# A nanobody against a CdiI immunity protein domain

The target was a CdiI immunity protein domain-containing protein from Chloroflexota.

Target sequence: MDATLTKIQNLERIYIGGFGDDFMDRALDKLMAQQRSEDEISLRVLQADLAELEQRYGIRSDEFAQRYRQGGVGDAADFVEWNALYRMYTKVQNRLSLLQG

Starting nanobody, numbered sequentially along the chain: QVQLVESGGGSVQAGGSLRLSCAASGSISSIKSMAWFRQAPGKGREGVAVIGSSPKYTDAVKGRFTISQDNAKNTLYLQMNSLKPEDTAMYYCAAAEEGFGRLMLRYPPAWDYWGQGTQVTVSS

Predicted complex (target, then binder):
Amino acid sequence: MDATLTKIQNLERIYIGGFGDDFMDRALDKLMAQQRSEDEISLRVLQADLAELEQRYGIRSDEFAQRYRQGGVGDAADFVEWNALYRMYTKVQNRLSLLQG
Amino acid sequence: QVQLVESGGGSVQAGGSLRLSCAASGSISSIKSMAWFRQAPGKGREGVAVIGSSPKYTDAVKGRFTISQDNAKNTLYLQMNSLKPEDTAMYYCAAAEEGFGRLMLRYPPAWDYWGQGTQVTVSS
Repeated sequence: MDATLTKIQNLERIYIGGFGDDFMDRALDKLMAQQRSEDEISLRVLQADLAELEQRYGIRSDEFAQRYRQGGVGDAADFVEWNALYRMYTKVQNRLSLLQG
Repeated sequence: QVQLVESGGGSVQAGGSLRLSCAASGSISSIKSMAWFRQAPGKGREGVAVIGSSPKYTDAVKGRFTISQDNAKNTLYLQMNSLKPEDTAMYYCAAAEEGFGRLMLRYPPAWDYWGQGTQVTVSS
């Protein structure tokens, strides 16, 4: 973690100092585009699996997650996985919004 | 703080068998499910089998592969029979602190701990 963050901070200093170039720009663009593409795909699959659970149990995932957190639905295998899927869904949405910058 | 180390990979001809092992160490009391994933060249990581309350498998390996666990040695196994060239991949052991079933084989990022992998190559 610290070593990787230091690398990112060094890249920032390189660009602020005027040492950035087209090769570095393209490499960063490719990395960001690849990550964005992976998150978009993951989001579609997550949305489809969440929709199936919502249809099966008749509640929205955000409401399910609230009830699960409060202990109101029990620990059936579907519910453990539904909660994990919803947490991943919110993480991917947040990460995708950060990648749009 | 969980370490996973895979072994048992190798090269075999189609129709052959291999047995993979995954030794778990560290804070393993928190682990509630373990799984095998694989990654073929140019593809994403693909779930293979999971063991939580019971073993579950993807359709591609059902009937040919068996996931099992030796609690005394903290070791997960994957017995791979009737191997096909399509099974060629780097095989990874994964573990999670939640009791995952088959659905979570679709979601590598849900898994908390990963090994470095062991290569399986199946030649025709």

All structures and changes in binding described here were computed, and none was checked by experiment.

## CDR3 along the target's helices

The first variant put phenylalanine in place of Leu103, a residue in the binder's CDR3 loop that rested against the target's Glu81 and Leu85. Predicted binding moved downward from that of the starting design, which remained the reference, the best design so far. The ring reached the same target residues, but the binder shifted. New contacts formed elsewhere, while its Gly101 lost a backbone hydrogen bond to Glu81 and its Met104 left Glu81 and Leu85. In this setting, the ring apparently fitted only at its neighbors' expense.

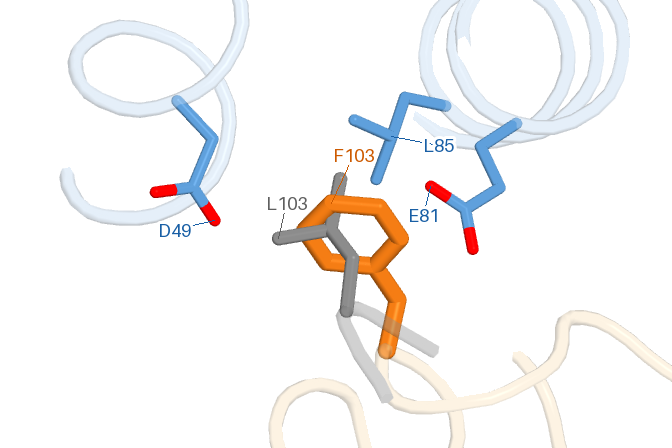
Phenylalanine in place of Leu103 near Asp49, Glu81 and Leu85, with the old side chain gray, the new one orange and the target's residues blue. Dashes in these pictures mark polar contacts in a single prediction; the text counts only contacts that most of the models share.

The next variant combined isoleucine in place of Arg106 with leucine in place of Ala110. The arginine had formed a salt bridge with the target's Asp49, and the alanine had grazed its Met88. With both swaps made, the binder was expected to bind far worse. No reliable bound arrangement emerged. Losing the charge pair was a plausible cause, although the bulkier leucine could also have contributed.

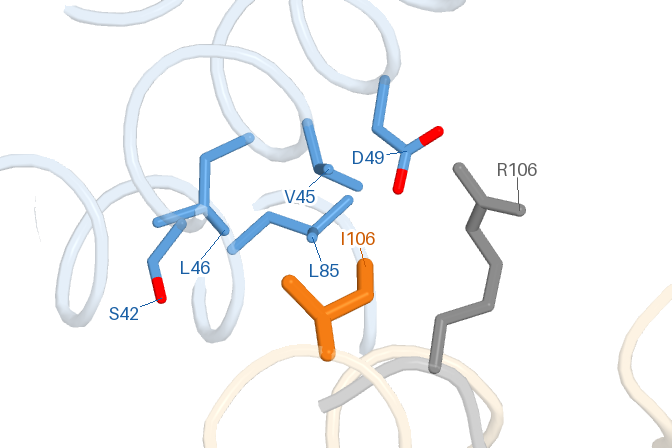
Isoleucine in place of Arg106, with the target's Val45, Leu46 and Asp49.

Proline was then tried in place of the binder's Gly99, which lay just within reach of the target's Val80. The prediction was no real difference, and the swap was not kept. Both the proline and the binder's Phe100 now leaned on Val80. Proline offers nonpolar surface and restricts a loop's backbone, but any benefit seemed too small to register here.

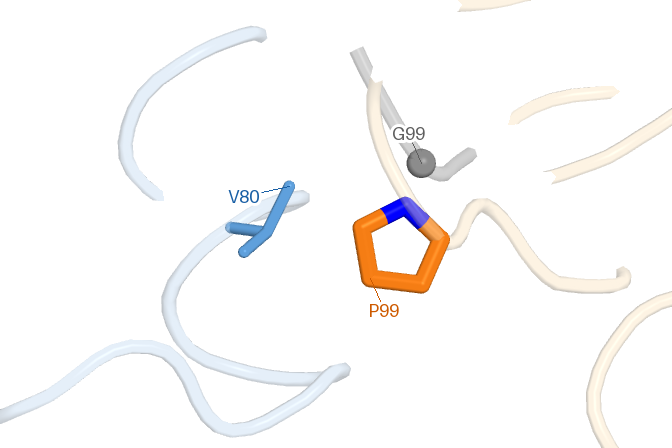
Proline in place of Gly99, beside the target's Val80.

Another variant had lysine in place of Phe100, whose ring lay against the target's Ala84. This made for a far worse predicted binder, with no dependable placement on the target. A flexible, charged side chain was probably a poor cover for alanine's methyl group, even with the acidic Glu81 nearby.

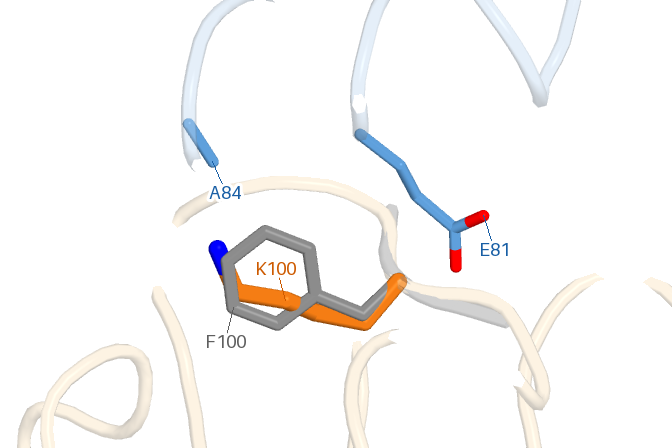
Lysine in place of Phe100, laid onto the earlier design's pose near the target's Glu81 and Ala84.

Methionine in place of Arg106 changed only the binder's salt-bridge partner for Asp49. The swap was computed to be strongly destabilizing for binding, and the complex could not be modelled with confidence. Methionine is long and flexible like arginine, but uncharged. Together with the isoleucine variant, this suggested that the position needed arginine's charged, hydrogen-bonding tip.

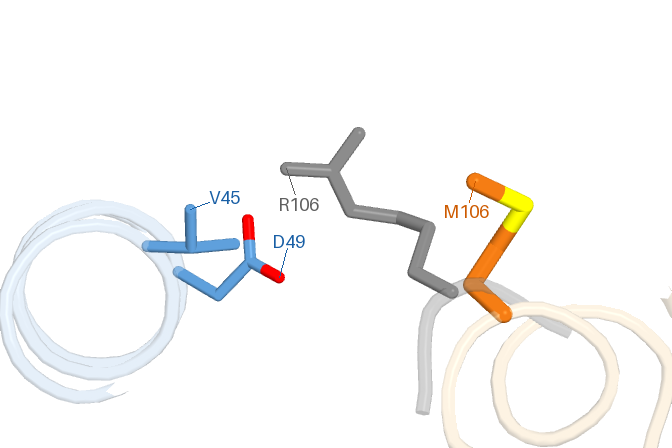
Methionine in place of Arg106, with the target's Val45 and Asp49.

Next came isoleucine in place of Tyr107. This binder tyrosine nestled among the target's Val45, Leu46, Asp49, Leu85 and Met88, and hydrogen-bonded to Asp49 and the backbone of Val45. Predicted binding fell steeply, leaving no credible model of the complex. Isoleucine is hydrophobic, but it presumably could not fill the ring's space, and it has no hydroxyl for hydrogen bonding.

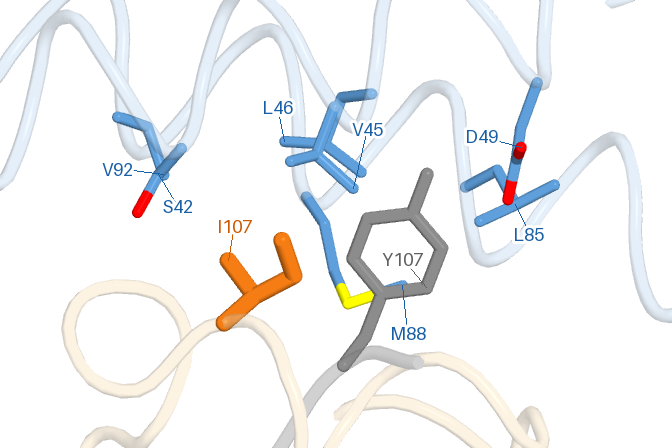
Isoleucine in place of Tyr107, among the target's Val45, Leu46, Asp49, Leu85 and Met88.

Serine in place of Leu103 put a small polar group where the binder had touched Glu81 and Leu85. So changed, the binder was expected to bind worse. Serine hydrogen-bonded to Glu81 but gave up Leu85. As with phenylalanine, the binder shifted and found other contacts, while Gly101 and Met104 lost their hold. The new hydrogen bond apparently did not repay the lost packing.

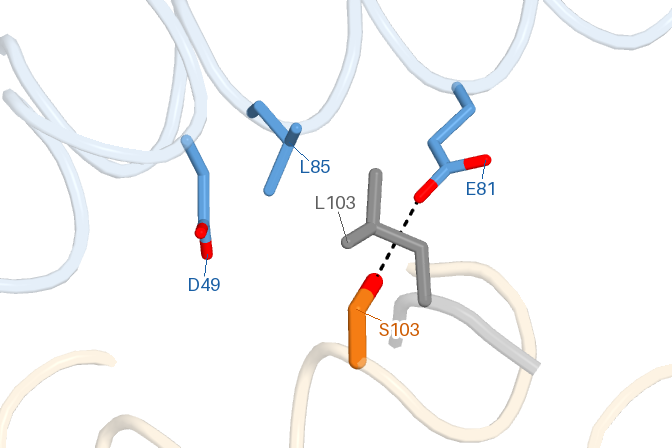
Serine in place of Leu103, with the target's Asp49, Glu81 and Leu85.

## The flanks and middle of the loop

Still on the starting design, arginine in place of Glu98 reversed the charge of a binder residue that formed a salt bridge with the target's Arg87. The computed call was better, and this variant became the reference. The salt bridge was gone, and Arg98 lay against Val80, as did Phe100. Arginine's long hydrocarbon stem can cover a nonpolar residue, and its charge may have suited a largely acidic surface. A salt bridge, it seemed, was not always worth preserving.

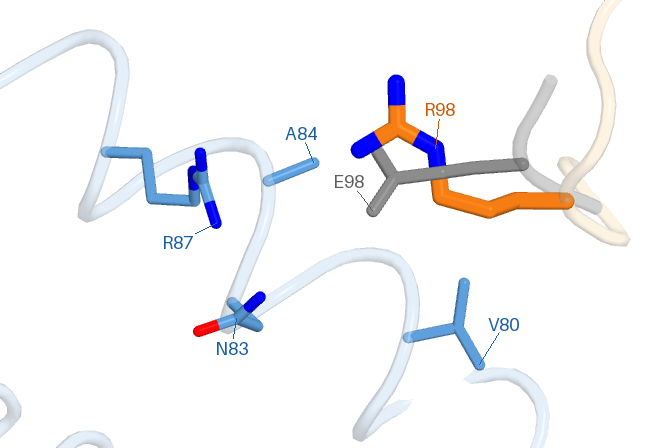
Arginine in place of Glu98, with the target's Val80, Asn83, Ala84 and Arg87.

Phenylalanine in place of Leu103 was tested again, now alongside Arg98. Here the leucine touched the target's Asp49 as well as Glu81 and Leu85. The swap left the binder essentially unchanged in predicted strength and was not adopted. The ring extended to Glu52 and Leu53, and the backbones of Phe103 and Met104 hydrogen-bonded to Glu81. The binder's Arg102 paired with Glu52 but approached the like-charged Arg56, and Phe100 lost its packing with Ala84. Gains and losses may have cancelled. The same swap had been unfavorable earlier, so its effect appeared to depend on the rest of the loop.

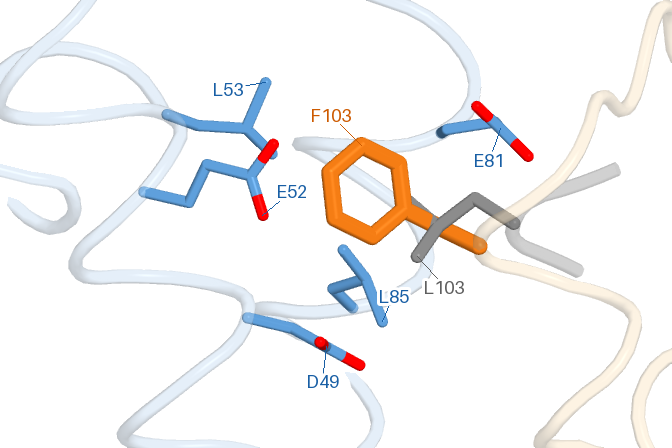
Phenylalanine in place of Leu103, with the target's Asp49, Glu52, Leu53, Glu81 and Leu85.

The following variant carried phenylalanine in place of the binder's Pro109, which sat against the target's Met88 in the reference. The predicted effect on binding was destabilizing. The phenylalanine found no lasting contact with the target. Met104 gained a backbone hydrogen bond to Glu81, but Tyr107 lost the one to Val45. Proline had probably helped shape the loop as well as touching Met88.

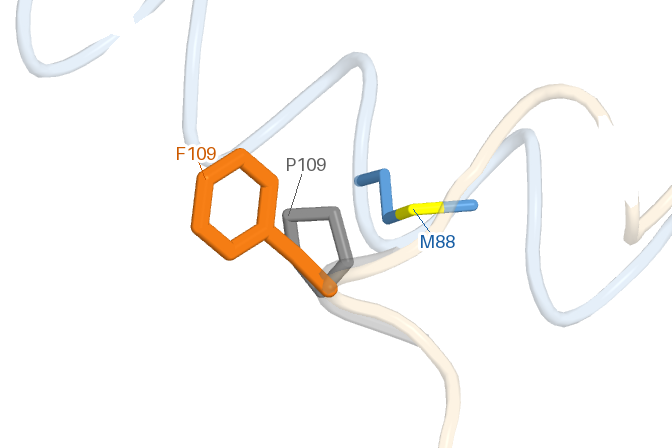
Phenylalanine in place of Pro109, near the target's Met88.

Phenylalanine in place of Arg98 was then paired with asparagine in place of Arg102. The former arginine had rested on the target's Val80, and the latter had only brushed Glu81. The direction of predicted binding was sharply downward, and no trustworthy complex was obtained. Removing positive charge opposite an acidic surface was a possible reason, but the swaps could not be judged separately.

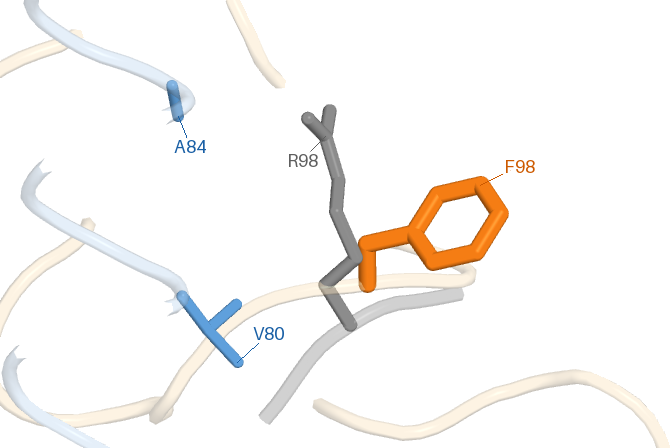
Phenylalanine in place of Arg98, laid onto the earlier design's pose near the target's Val80 and Ala84.

A further pair placed histidine in place of Arg98, at the Val80 contact, and tryptophan in place of Leu103, which met the target's Asp49, Glu81 and Leu85. With these, the binder was expected to bind far worse, and its position became uncertain. Histidine is shorter than arginine and mostly neutral, while tryptophan is much bulkier than leucine. Either could have been responsible.

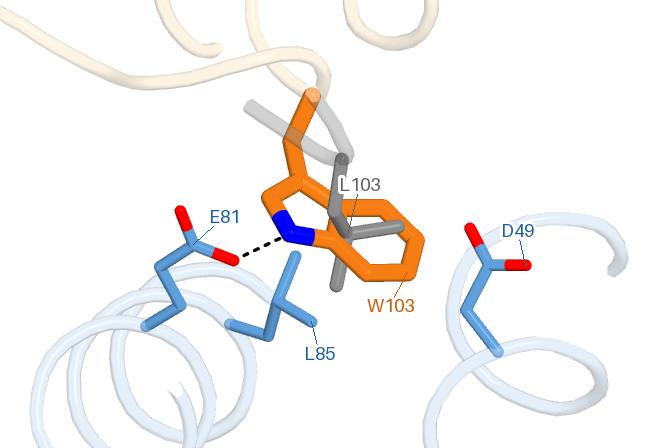
Tryptophan in place of Leu103, with the target's Asp49, Glu81 and Leu85.

## Position 107 and the loop residues before it

Isoleucine in place of Tyr107 was repeated on the Arg98 reference, where the tyrosine retained its hydrogen bonds and its seat among the target's Val45, Leu46, Asp49, Leu85 and Met88. The prediction was again far worse, with no convincing bound arrangement. Arg98 apparently could not compensate for losing this anchor.

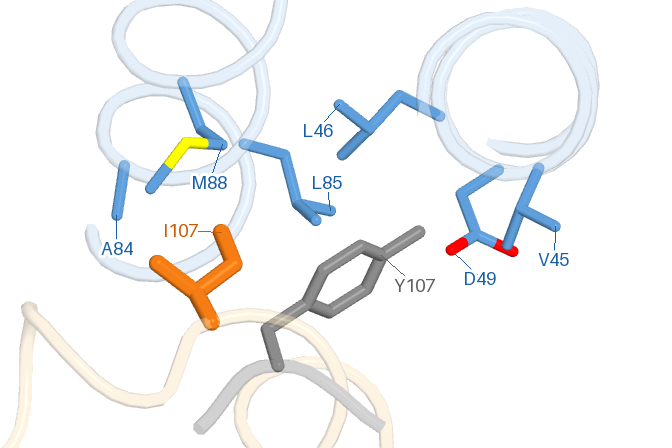
Isoleucine in place of Tyr107, with the target's Val45, Leu46, Asp49, Ala84, Leu85 and Met88.

Methionine in place of Tyr107 offered the same target residues a longer, more pliable side chain than isoleucine. It too made for a far worse predicted binder that could not be placed reliably. Hydrophobicity alone seemed insufficient, although these swaps did not distinguish the value of the ring from that of its hydroxyl.

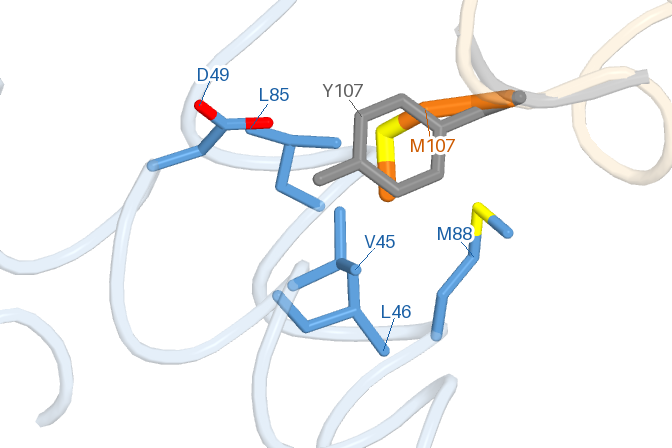
Methionine in place of Tyr107, laid onto the earlier design's pose among the target's Val45, Leu46, Asp49, Leu85 and Met88.

The next variant joined proline in place of Gly99 with phenylalanine in place of Leu103. In the reference, the glycine skimmed the target's Ala77 and Val80, and the leucine contacted Asp49, Glu81 and Leu85. The pair was computed to stabilize binding, and both swaps joined Arg98 in a new reference.

Pro99 settled against Val80, and Phe103 again extended to Glu52 and Leu53. The backbone hydrogen bonds from Phe103 and Met104 to Glu81 returned, as did the binder's Arg102 beside Glu52 and Arg56. Phe100 loosened from Ala84, and Tyr107 lost its hydrogen bond to Val45. Since phenylalanine alone had made little difference on this background, proline may have steadied the loop in a shape that suited the ring. Proline had not been tested with Arg98 alone, however, so that cooperation remained an inference.

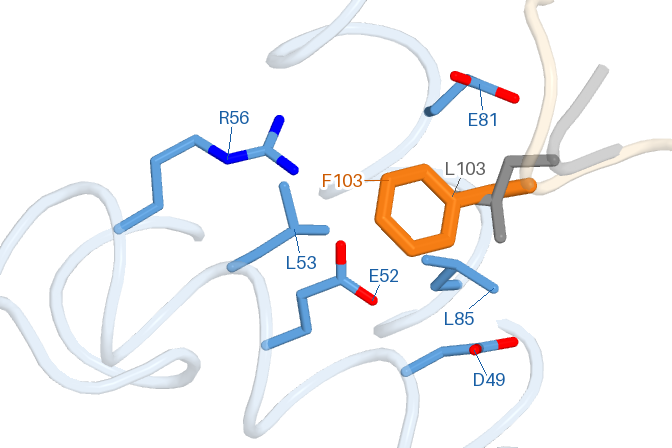
Phenylalanine in place of Leu103, with the target's Asp49, Glu52, Leu53, Arg56, Glu81 and Leu85.

On this reference, histidine in place of Phe100 was combined with threonine in place of Tyr107. Phe100 now only grazed the target's Val80, Glu81 and Ala84, whereas Tyr107 still filled its site and hydrogen-bonded to Asp49. Predicted binding dropped greatly, and no dependable complex was found. Threonine has a hydroxyl but little of tyrosine's reach. That shortfall would fit the earlier results at 107, though histidine may have shared the blame.

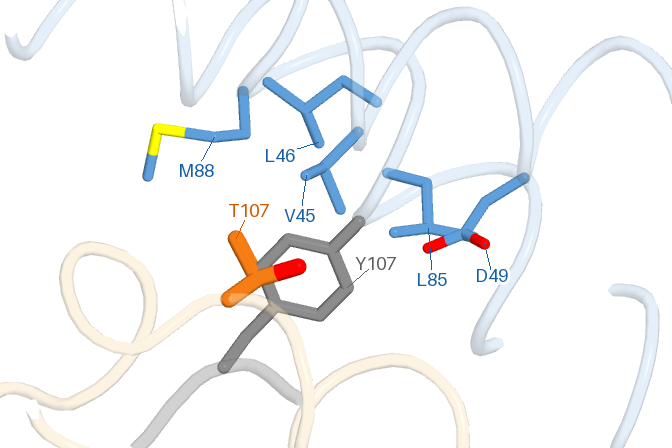
Threonine in place of Tyr107, with the target's Val45, Leu46, Asp49, Leu85 and Met88.

## The contact at position 103

Tryptophan in place of Phe103 enlarged a binder ring that touched the target's Asp49, Glu52, Leu53, Glu81 and Leu85, at a residue whose backbone hydrogen-bonded to Glu81. With this swap, the binder was expected to bind far worse, and the modelling gave it no secure position. The fused rings were probably too large for the site, which would also fit the earlier tryptophan variant.

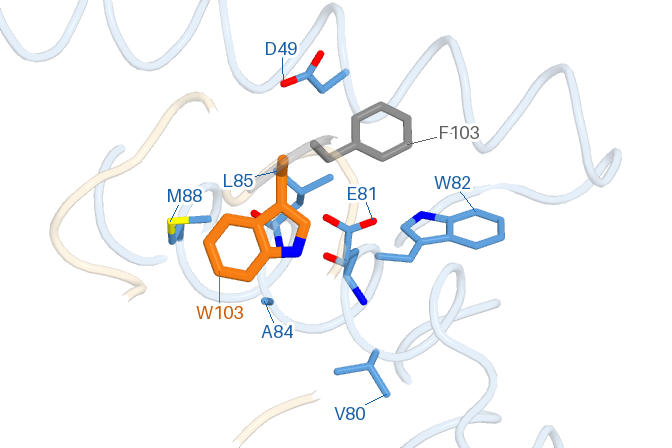
Tryptophan in place of Phe103, laid onto the earlier design's pose near the target's Asp49, Glu81, Trp82 and Leu85.

Tyrosine in place of Phe103 added just a hydroxyl to the ring lying among those same target residues. The computed call was about the same, so phenylalanine stayed. Tyrosine preserved the contacts and added a hydrogen bond to Glu52, while Tyr107 regained its bond to the Val45 backbone. These bonds may have done little more than replace bonds to water.

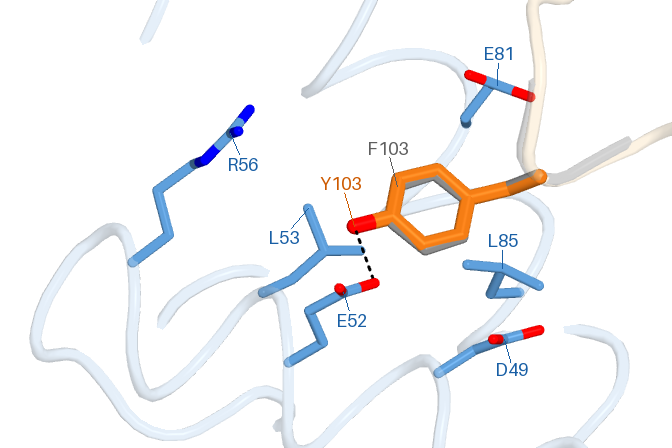
Tyrosine in place of Phe103, with the target's Asp49, Glu52, Leu53, Arg56, Glu81 and Leu85.

## What the target wanted from a binder

The best design overall had arginine in place of Glu98, proline in place of Gly99 and phenylalanine in place of Leu103. It was predicted to bind far better than the starting design, with moderate confidence in the modelled interface.

Final sequence: QVQLVESGGGSVQAGGSLRLSCAASGSISSIKSMAWFRQAPGKGREGVAVIGSSPKYTDAVKGRFTISQDNAKNTLYLQMNSLKPEDTAMYYCAAAERPFGRFMLRYPPAWDYWGQGTQVTVSS

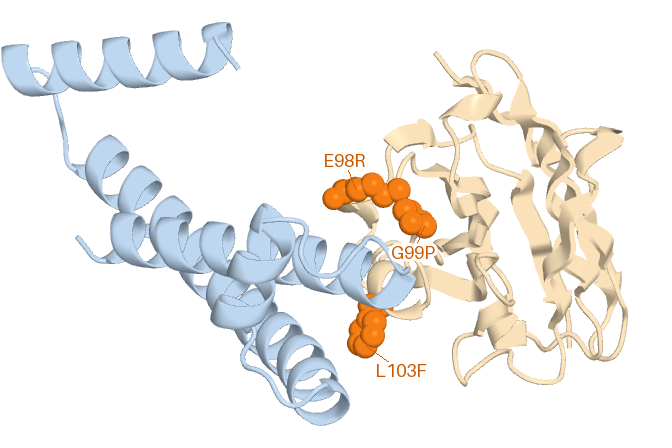
The whole final complex, with the target pale blue, the binder pale orange and the side chains that differ from the start as orange spheres.

The predictions favored a CDR3 that covered the nonpolar residues of the target's helices while pairing with the acidic ones among them. They most clearly favored keeping the binder's Tyr107, set among Val45, Leu46, Leu85 and Met88, and its Arg106, with both engaging the target's Asp49. At binder position 103, phenylalanine or tyrosine suited the site by Leu53 and Leu85 once Arg98 and Pro99 were in place against Val80.

The target's Glu81 took hydrogen bonds from the backbones of the binder's Gly101, Phe103 and Met104. Met104 also covered Ala84, Leu85 and Met88, and Arg102 paired with Glu52, though neither binder residue was tested on its own.

The predictions disfavored nonpolar replacements for Arg106, nonaromatic replacements for Tyr107, serine or tryptophan at 103, lysine at 100 and phenylalanine at 109. They also favored judging each swap within its loop, since phenylalanine at 103 was harmful, neutral or part of an improvement according to its neighbors.